The target was the DUF3298 domain-containing protein from Oceanivirga salmonicida.

Target sequence: MKKILGSLIIAMTLLSCNGANNSTGSVSVDNTEAHALNNVKENVLFESKVYETYMSKDGYKTIFVQEEILKDKAANPENKISSIITKDNKVVKTEEILTPDMEKMYTENIMNDIKNSKEGVFFEEAKVELKNSVIVLNEDKIIFVFPLETIAPRSSGMPRFVYEYNK

Starting minibinder sequence: SDAARRLIEMFASFSPDNKDEMKEILKELKEEYKDNEEIVAVLEYVMEELKENPDDPDDFERIMRMLVIVIILIEESQ

The predicted pose of the binder on its target:
Amino acid sequence: MKKILGSLIIAMTLLSCNGANNSTGSVSVDNTEAHALNNVKENVLFESKVYETYMSKDGYKTIFVQEEILKDKAANPENKISSIITKDNKVVKTEEILTPDMEKMYTENIMNDIKNSKEGVFFEEAKVELKNSVIVLNEDKIIFVFPLETIAPRSSGMPRFVYEYNK
Amino acid sequence: SDAARRLIEMFASFSPDNKDEMKEILKELKEEYKDNEEIVAVLEYVMEELKENPDDPDDFERIMRMLVIVIILIEESQ
């Protein structure tokens, strides 16, 4: 089930006021680089959130969140994903969902699916690390969702890999 | 709720240096929503992550995204 939380806005805004002509008399060369290195908060123009709730047969509940963040009118929006999994009103950590053997098996399955995919769908040297994916438990399935531009070009979206979950 | 609004305002002030203030807001939320076991569970998870994690920017960003889930749960509880 998909629910839209469009009115909840989380904005990180930074107003950086360097004194005019302080260091060089030029804004574009020195101050831009130093500004980026000072952990300056991002200026957020637009942010929206969409979330989905999933339930597994074993009683795991997953809340999956997608965020779209626009920082610059000329840039592509950033997309961030996250999830939390609970069971019996307790947060479930990844190591409780996946044993080391399961991590190896699913990583191999994902790599094989990438190798068997059409040319251009994934980056040629895509590196699959499950820690960089978001896990969803739905019915008897486990779903690994990778953020935009991590293992595939933006035109491929956020790749999803669905497997049987036998725990 | 006023505590959820305060948490959102805290995002705007940025900095891992706000962890102590963030922990206090989370304690207030935990007490306010103590009868909601799911909200309490997620709040306890976030508080533990704040306690254990260094000031690594990636860990901080992950924790901030978990706070979005807390806000969602609070909004749904109304």
């Amino acid at each position: 089930m998909k629910k839209i939380l469009g009115s909840l806005i989380i904005a990180m805004t930074l107003l950086s006021c360097n004194g005019a002509n302080n260091s060089t008399g030029s804004v574009s060369v020195d101050n831009t680089e130093a500004h980026a290195l000072n952990n300056v908060k991002e200026n957020v123009l637009f942010e929206s959130k969409v979330y989905e709730t999933y339930m597994s047969k074993d009683g795991y509940k997953t809340i999956f969140v997608q965020e779209e963040i626009l920082k610059d009118k000329a840039a592509n929006p950033e997309n961030k994903i996250s999830s939390i999994i609970t069971k019996d009103n307790k947060v479930v950590k990844t190591e409780e969902i996946l044993t080391p053997d399961m991590e190896k098996m699913y990583t191999e399955n994902i790599m094989n699916d990438i190798k068997n995919s059409k040319e251009g769908v994934f980056f040629e040297e895509a590196k699959v690390e499950l820690k960089n994916s978001v896990i969803v438990l739905n019915e008897d399935k486990i779903i690994f969702v990778f953020p935009l531009e991590t293992i595939a070009p933006r035109s491929s979206g956020m790749p999803r890999f669905v497997y049987e979950y036998n725990k | 709720s006023d505590a959820a609004r305060r948490l959102i305002e805290m995002f705007a002030s940025f900095s891992p240096d706000n962890k102590d203030e963030m922990k206090e807001i989370l304690k207030e939320l935990k007490e306010e929503y103590k009868d909601n076991e799911e909200i309490v569970a997620v709040l306890e998870y976030v508080m533990e992550e704040l306690k254990e994690n260094p000031d690594d920017p990636d860990d901080f960003e992950r924790i901030m995204r978990m706070l979005v889930i807390v806000i969602i749960l609070i909004e749904e509880s109304q």

Every structure and binding effect described here was computed, not measured.

## Trial 1: Position 9

With Glu9 to Leu in binder helix 1, predicted binding was about the same as for the parent, the best design so far and here the starting sequence. Neither version could be placed reliably on the target, so there were no contacts to interpret. Glu9 stayed.

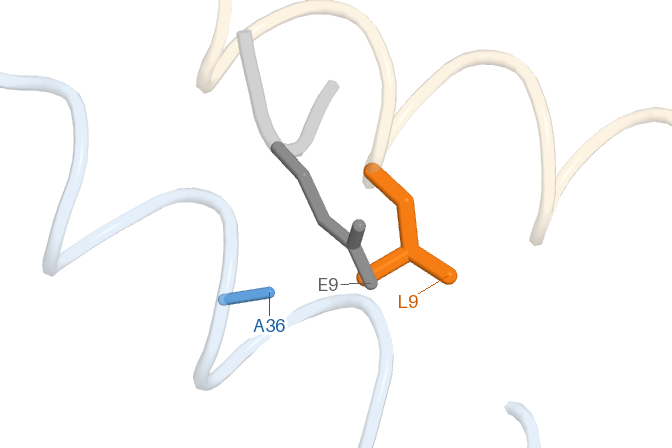
Glu9 to Leu near target Ala36, with the old binder laid onto the new pose, the old side chain gray, the new one orange and target residues blue. Throughout, dashed lines are the polar contacts of just the one model drawn; the description keeps to bonds found in a majority of the models.

## Trial 2: Positions 13 and 68

Carrying Ser13 to Tyr in helix 1 and Val68 to Gly in helix 4, the modelled complex appeared less stable than the parent's. Glycine tends to weaken helices, but the binding mode remained uncertain and neither substitution could be singled out. Both were dropped.

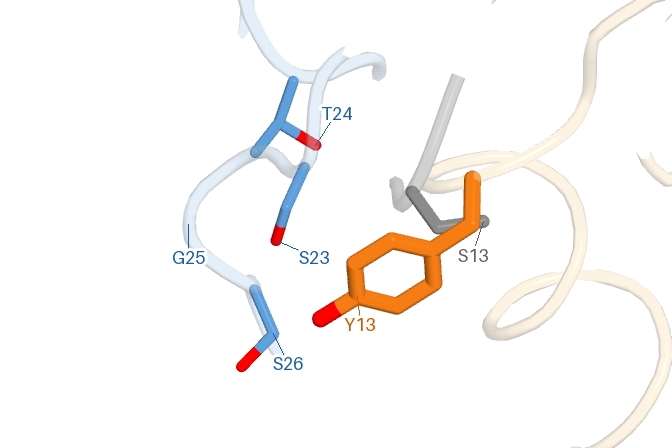
Ser13 to Tyr near target Ser23, Thr24, Gly25 and Ser26, with the old binder laid onto the new pose.

## Trial 3: Position 55

By the model's reckoning, the Asp55 to Glu variant bound about as well as the parent. This lengthened a loop side chain without changing its charge, and the binder still found no dependable placement. Asp55 was retained.

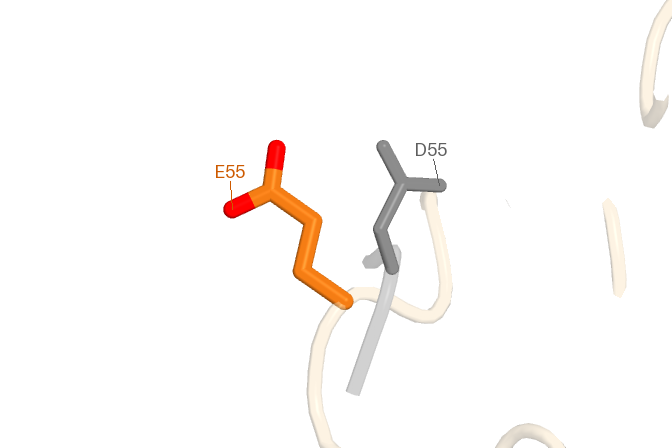
Asp55 to Glu, with no target residue close enough to draw.

## Trial 4: Positions 41 and 65

The variant with Ala41 to Ser in helix 3 and Arg65 to Ser in helix 4 was predicted to be a far stronger binder than the parent. A well-defined interface emerged. Binder Ser41 lay against target Lys90 and hydrogen-bonded to the backbone of target Val91, while binder Ser65 hydrogen-bonded to target Glu67.

Serine can make such bonds where space is tight, whereas alanine lacks the hydroxyl and arginine may have been too bulky. The credit could not be divided, and both substitutions were carried forward.

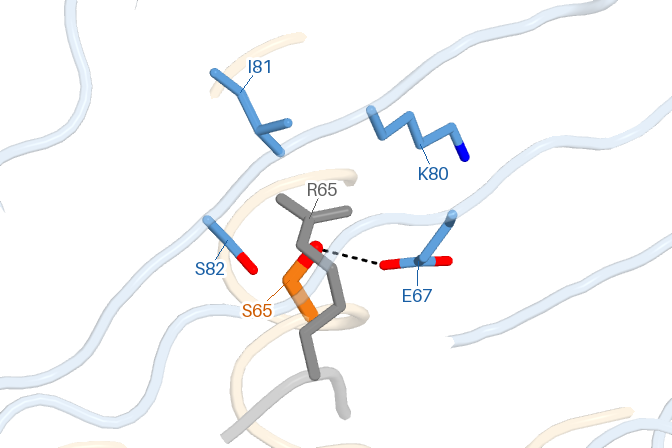
Arg65 to Ser with target Glu67, Lys80, Ile81 and Ser82.

## Trial 5: Positions 66 and 69

Predicted binding after Met66 to Asp and Ile69 to Val, both in helix 4, was tentatively improved. The binder shifted on the target. Asp66 rested against target Ile84, as methionine had, and Val69 kept isoleucine's contacts with target Ile63 and Ile84 but no longer reached target Val65.

Aspartate is no natural partner for isoleucine, so these contacts did not explain the gain. Shorter side chains may have let the helix settle better. Both were kept.

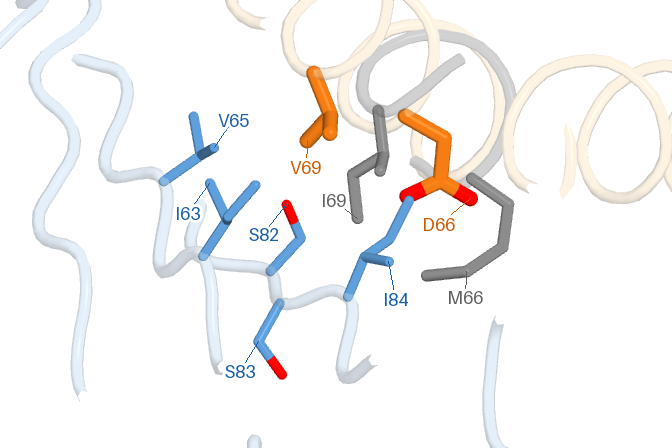
Ile69 to Val and Met66 to Asp with target Ile63, Val65, Ser82, Ser83 and Ile84.

## Trial 6: Positions 12 and 76

With Ala12 to Leu in helix 1 and Glu76 to Arg in helix 4, the binder was predicted to bind far worse. In the parent, Ala12 had only grazed target Leu37 and Lys41, and Glu76 had hydrogen-bonded to target Tyr51. The variant lost its defined binding mode. Arginine reversed the charge and could not accept a hydrogen bond as glutamate could, but either substitution might have done the damage. Neither was kept.

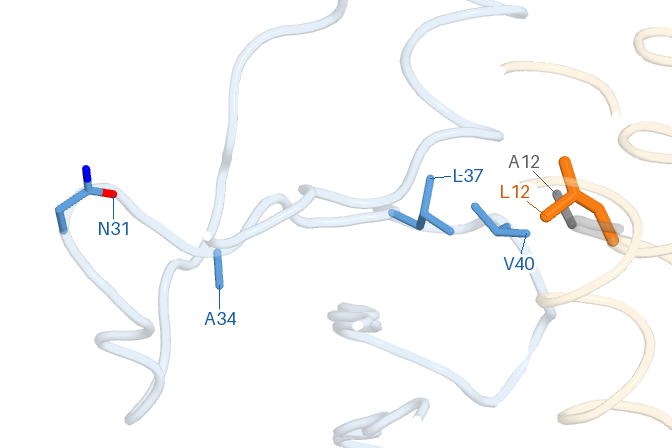
Ala12 to Leu with target Asn31, Ala34, Leu37 and Val40.

## Trial 7: Position 12

Carrying Ala12 to Leu alone, the computed complex appeared less stable than the parent's. Leucine made fuller contact with target Leu37, but the binder moved, suggesting that the added bulk disturbed a better fit elsewhere. The loss was smaller than in trial 6, so Arg76 had probably added harm there. Ala12 stayed.

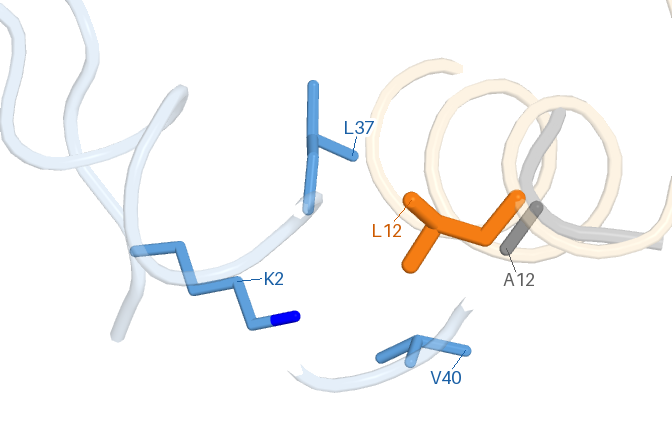
Ala12 to Leu with target Lys2, Leu37 and Val40, the old binder laid onto the new pose.

## Trial 8: Positions 38 and 66

By the model's reckoning, the variant with Glu38 to Pro in helix 3 and Asp66 to Glu in helix 4 was a far weaker binder than the parent. Glu38 had formed a salt bridge with target Lys61 and leaned on target Asn89, while Asp66 had met target Ile84. The variant could no longer be positioned with confidence.

Proline removed the charge and can distort a helix, making it the likelier cause, although the milder substitution at 66 was not tested separately. Both were discarded.

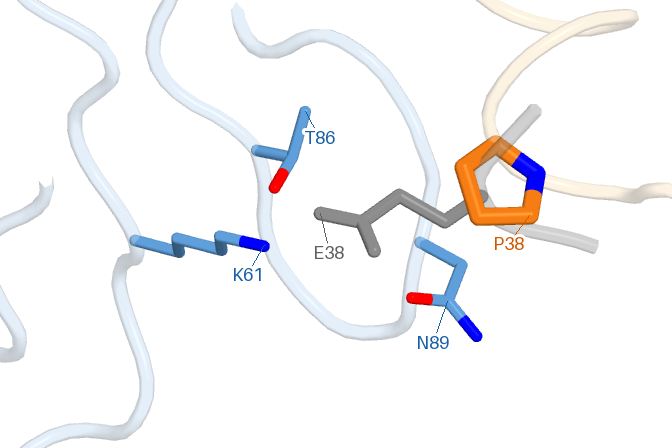
Glu38 to Pro with target Lys61, Thr86 and Asn89.

## Trial 9: Position 68

The Val68 to Arg variant, altered in helix 4, was predicted to be a stronger binder than the parent. Valine had rested against target Lys49. Arginine instead formed a salt bridge with target Glu67 and lay along target Lys80, despite their like charges.

The binder shifted, so that its Ser65 hydrogen-bonded to target Ser82 through both side chain and backbone, and its Val69 reached target Ser83. Binder Tyr45 lost contact with target Ile84. The salt bridge and new seating apparently outweighed that loss and any repulsion. Arg68 was carried forward.

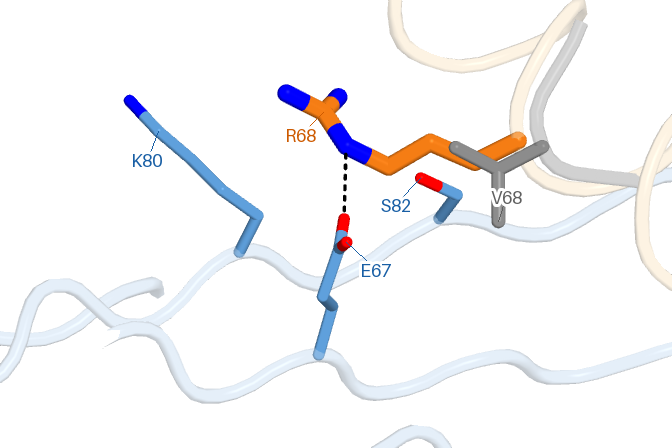
Val68 to Arg with target Glu67, Lys80 and Ser82, the old binder laid onto the new pose.

## Trial 10: Position 73

Predicted binding after Leu73 to Met in helix 4 was essentially unchanged. Both side chains nestled against target Ile63, which seemed to accept either of these similarly sized hydrophobic partners. Leu73 remained.

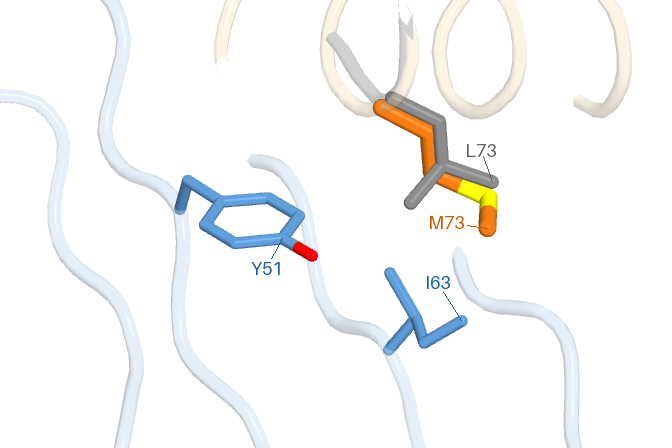
Leu73 to Met with target Tyr51 and Ile63.

## Trial 11: Position 76

With Glu76 to His in place, the modelled binder plausibly bound about as well as the parent. Histidine stayed against target Tyr51 but lacked glutamate's hydrogen bond to it. That bond therefore seemed dispensable, and its loss alone was unlikely to explain trial 6. Glu76 was retained.

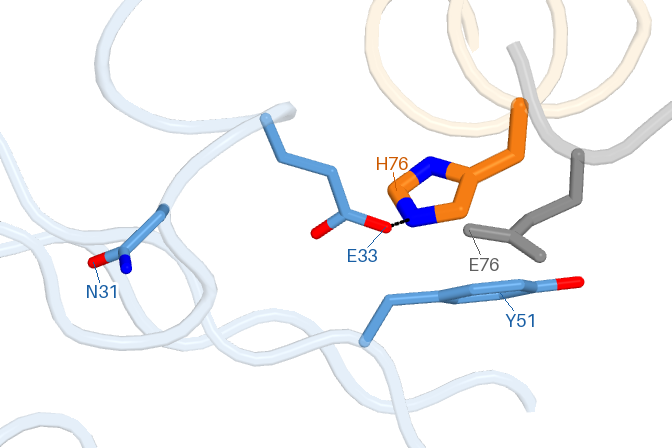
Glu76 to His with target Asn31, Glu33 and Tyr51.

## Trial 12: Position 72

Carrying Ile72 to Ala in helix 4, the predicted complex appeared more stable than the parent's. Isoleucine had touched target Lys49, Tyr51 and Val65. Alanine gave up Lys49 but held the others, and neighbouring binder Leu73 gained contact with target Tyr51.

The branched isoleucine may have propped the helix away from the target's strands, and alanine also favors helix formation. Ala72 was carried forward.

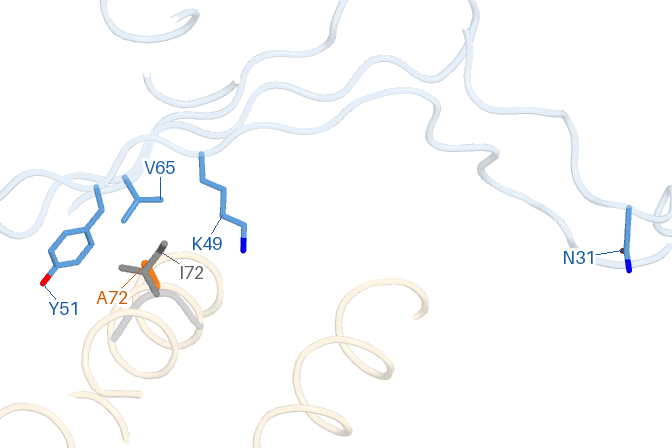
Ile72 to Ala with target Asn31, Lys49, Tyr51 and Val65.

## Trial 13: Position 73

By the model's reckoning, Leu73 to Met, now beside Ala72, gave about as good a binder as the parent. Leucine had touched both target Tyr51 and Ile63, while methionine met only Ile63. Losing the tyrosine contact cost nothing evident, so it was probably not the main source of the gain in trial 12. Leu73 stayed.

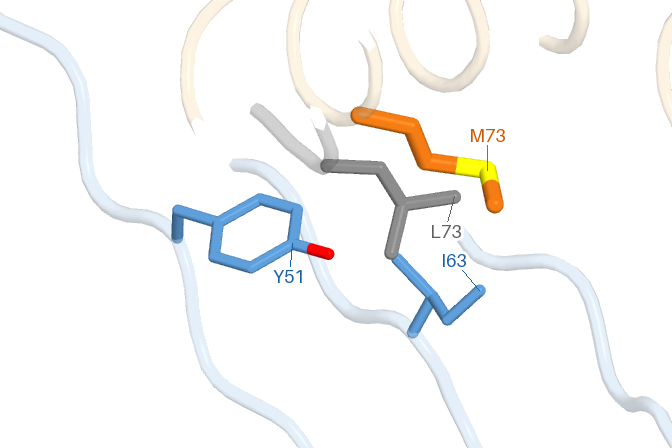
Leu73 to Met with target Tyr51 and Ile63.

## Trial 14: Position 76

The Glu76 to Gln variant was hardly different from the parent in predicted binding. Glutamate in this parent lay against target Tyr51 without a hydrogen bond, and glutamine did likewise. As with histidine, the negative charge appeared unnecessary. Glu76 was left in place.

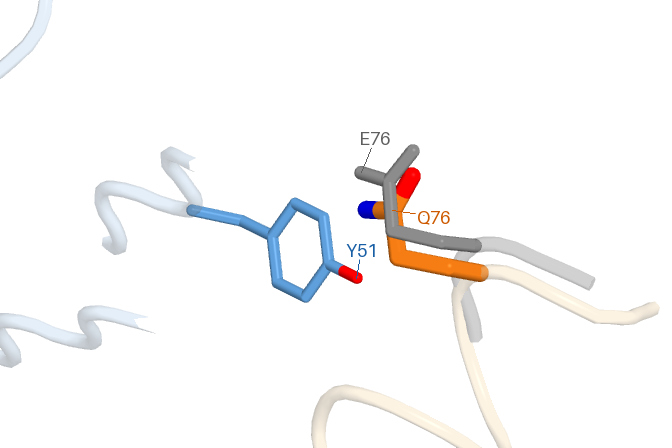
Glu76 to Gln with target Tyr51.

## Trial 15: Position 43

Computed binding after Leu43 to Ile in helix 3 was about unchanged. Neither side chain made a consistent contact with the target, so exchanging these hydrophobic isomers presumably mattered little to the interface. Leu43 was kept.

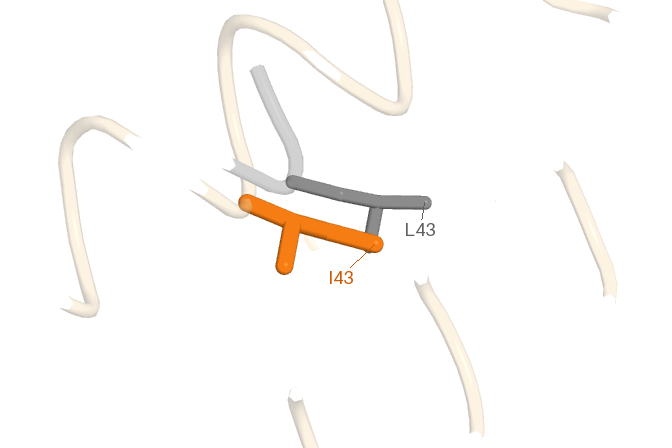
Leu43 to Ile, with no target residue close enough to draw.

## Trial 16: Position 37

With Glu37 to Lys in helix 3, the binder was expected to bind much as the parent did. Both residues lay against the uncharged Asn89 in a target loop. The tolerance of a charge reversal suggested that the contact relied on the carbon stem they share. Glu37 remained.

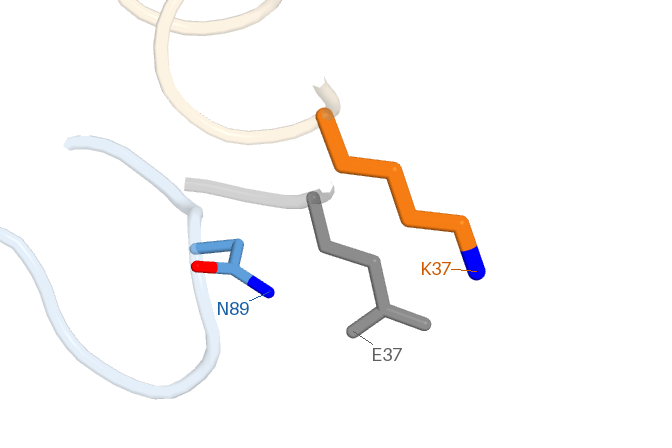
Glu37 to Lys with target Asn89.

## Trial 17: Positions 41 and 71

Carrying Ser41 to Ile in helix 3 and Ile71 to Leu in helix 4, the modelled complex appeared less stable than the parent's. Ile41 touched target Asn89 and Lys90 but lost serine's hydrogen bond to the backbone of target Val91. Binder Glu38 also lost its packing against target Lys61 and Thr86, along with its hydrogen bond to Thr86. Leu71 gave up isoleucine's faint contact with target Lys49, which binder Glu75 now touched.

The losses clustered around helix 3, pointing to Ile41 without isolating it. Both substitutions were dropped.

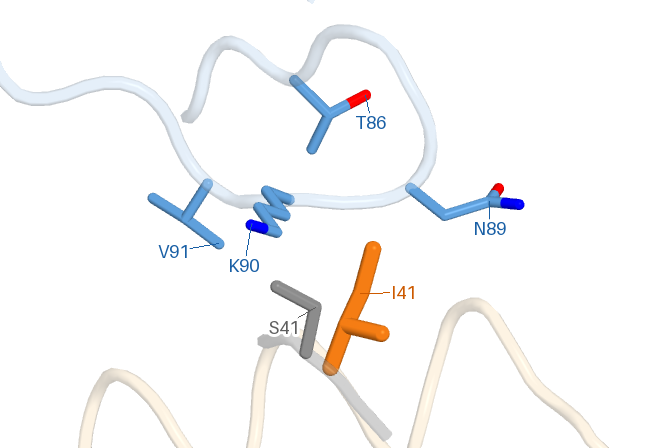
Ser41 to Ile with target Thr86, Asn89, Lys90 and Val91.

## The resulting design

The best design carried Ala41 to Ser, Arg65 to Ser, Met66 to Asp, Val68 to Arg, Ile69 to Val and Ile72 to Ala. It had a confidently modelled interface and was predicted to bind far better than the start.

Final sequence: SDAARRLIEMFASFSPDNKDEMKEILKELKEEYKDNEEIVSVLEYVMEELKENPDDPDDFERIMSDLRVVIALIEESQ

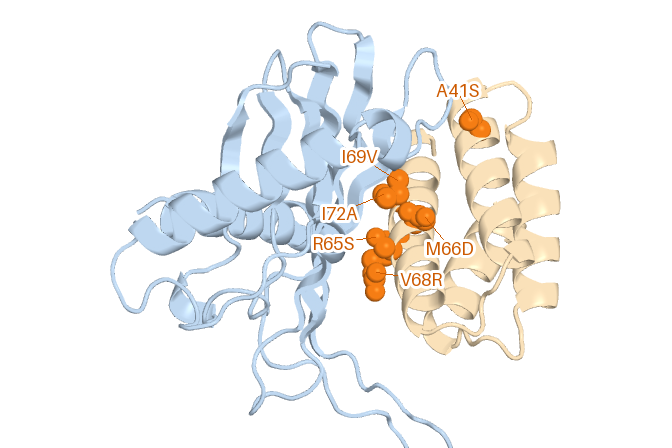
The whole final complex, with the target pale blue, the binder pale orange and side chains that differ from the start as orange spheres.

## What the target wants

The predictions favored helix 4 lying across the target's strands, with compact side chains at its centre. Binder Val69 and Ala72, together with leucine or methionine at 73, covered the hydrophobic patch of target Tyr51, Ile63, Val65 and Ile84. Binder Ser65 supplied a small polar partner for target Ser82, and binder Arg68 a long positive one for target Glu67. Binder Asp58 and Glu75 paired with target Lys131 and Lys49, although neither was varied.

On helix 3, the predictions favored an acid at 38 for target Lys61 and Thr86, and serine at 41 for the backbone of target Val91. Binder Val42 and Tyr45, also never varied, added packing around Val91. Binder positions 37 and 43 tolerated the substitutions tried, and 76 accepted histidine or glutamine.

The predictions disfavored added bulk at binder positions 12 and 72. Proline at 38, isoleucine at 41 and arginine at 76 also looked worth avoiding, though each was tested only as part of a pair. Overall, the models favored a close fit and well-placed polar partners over larger hydrophobic side chains.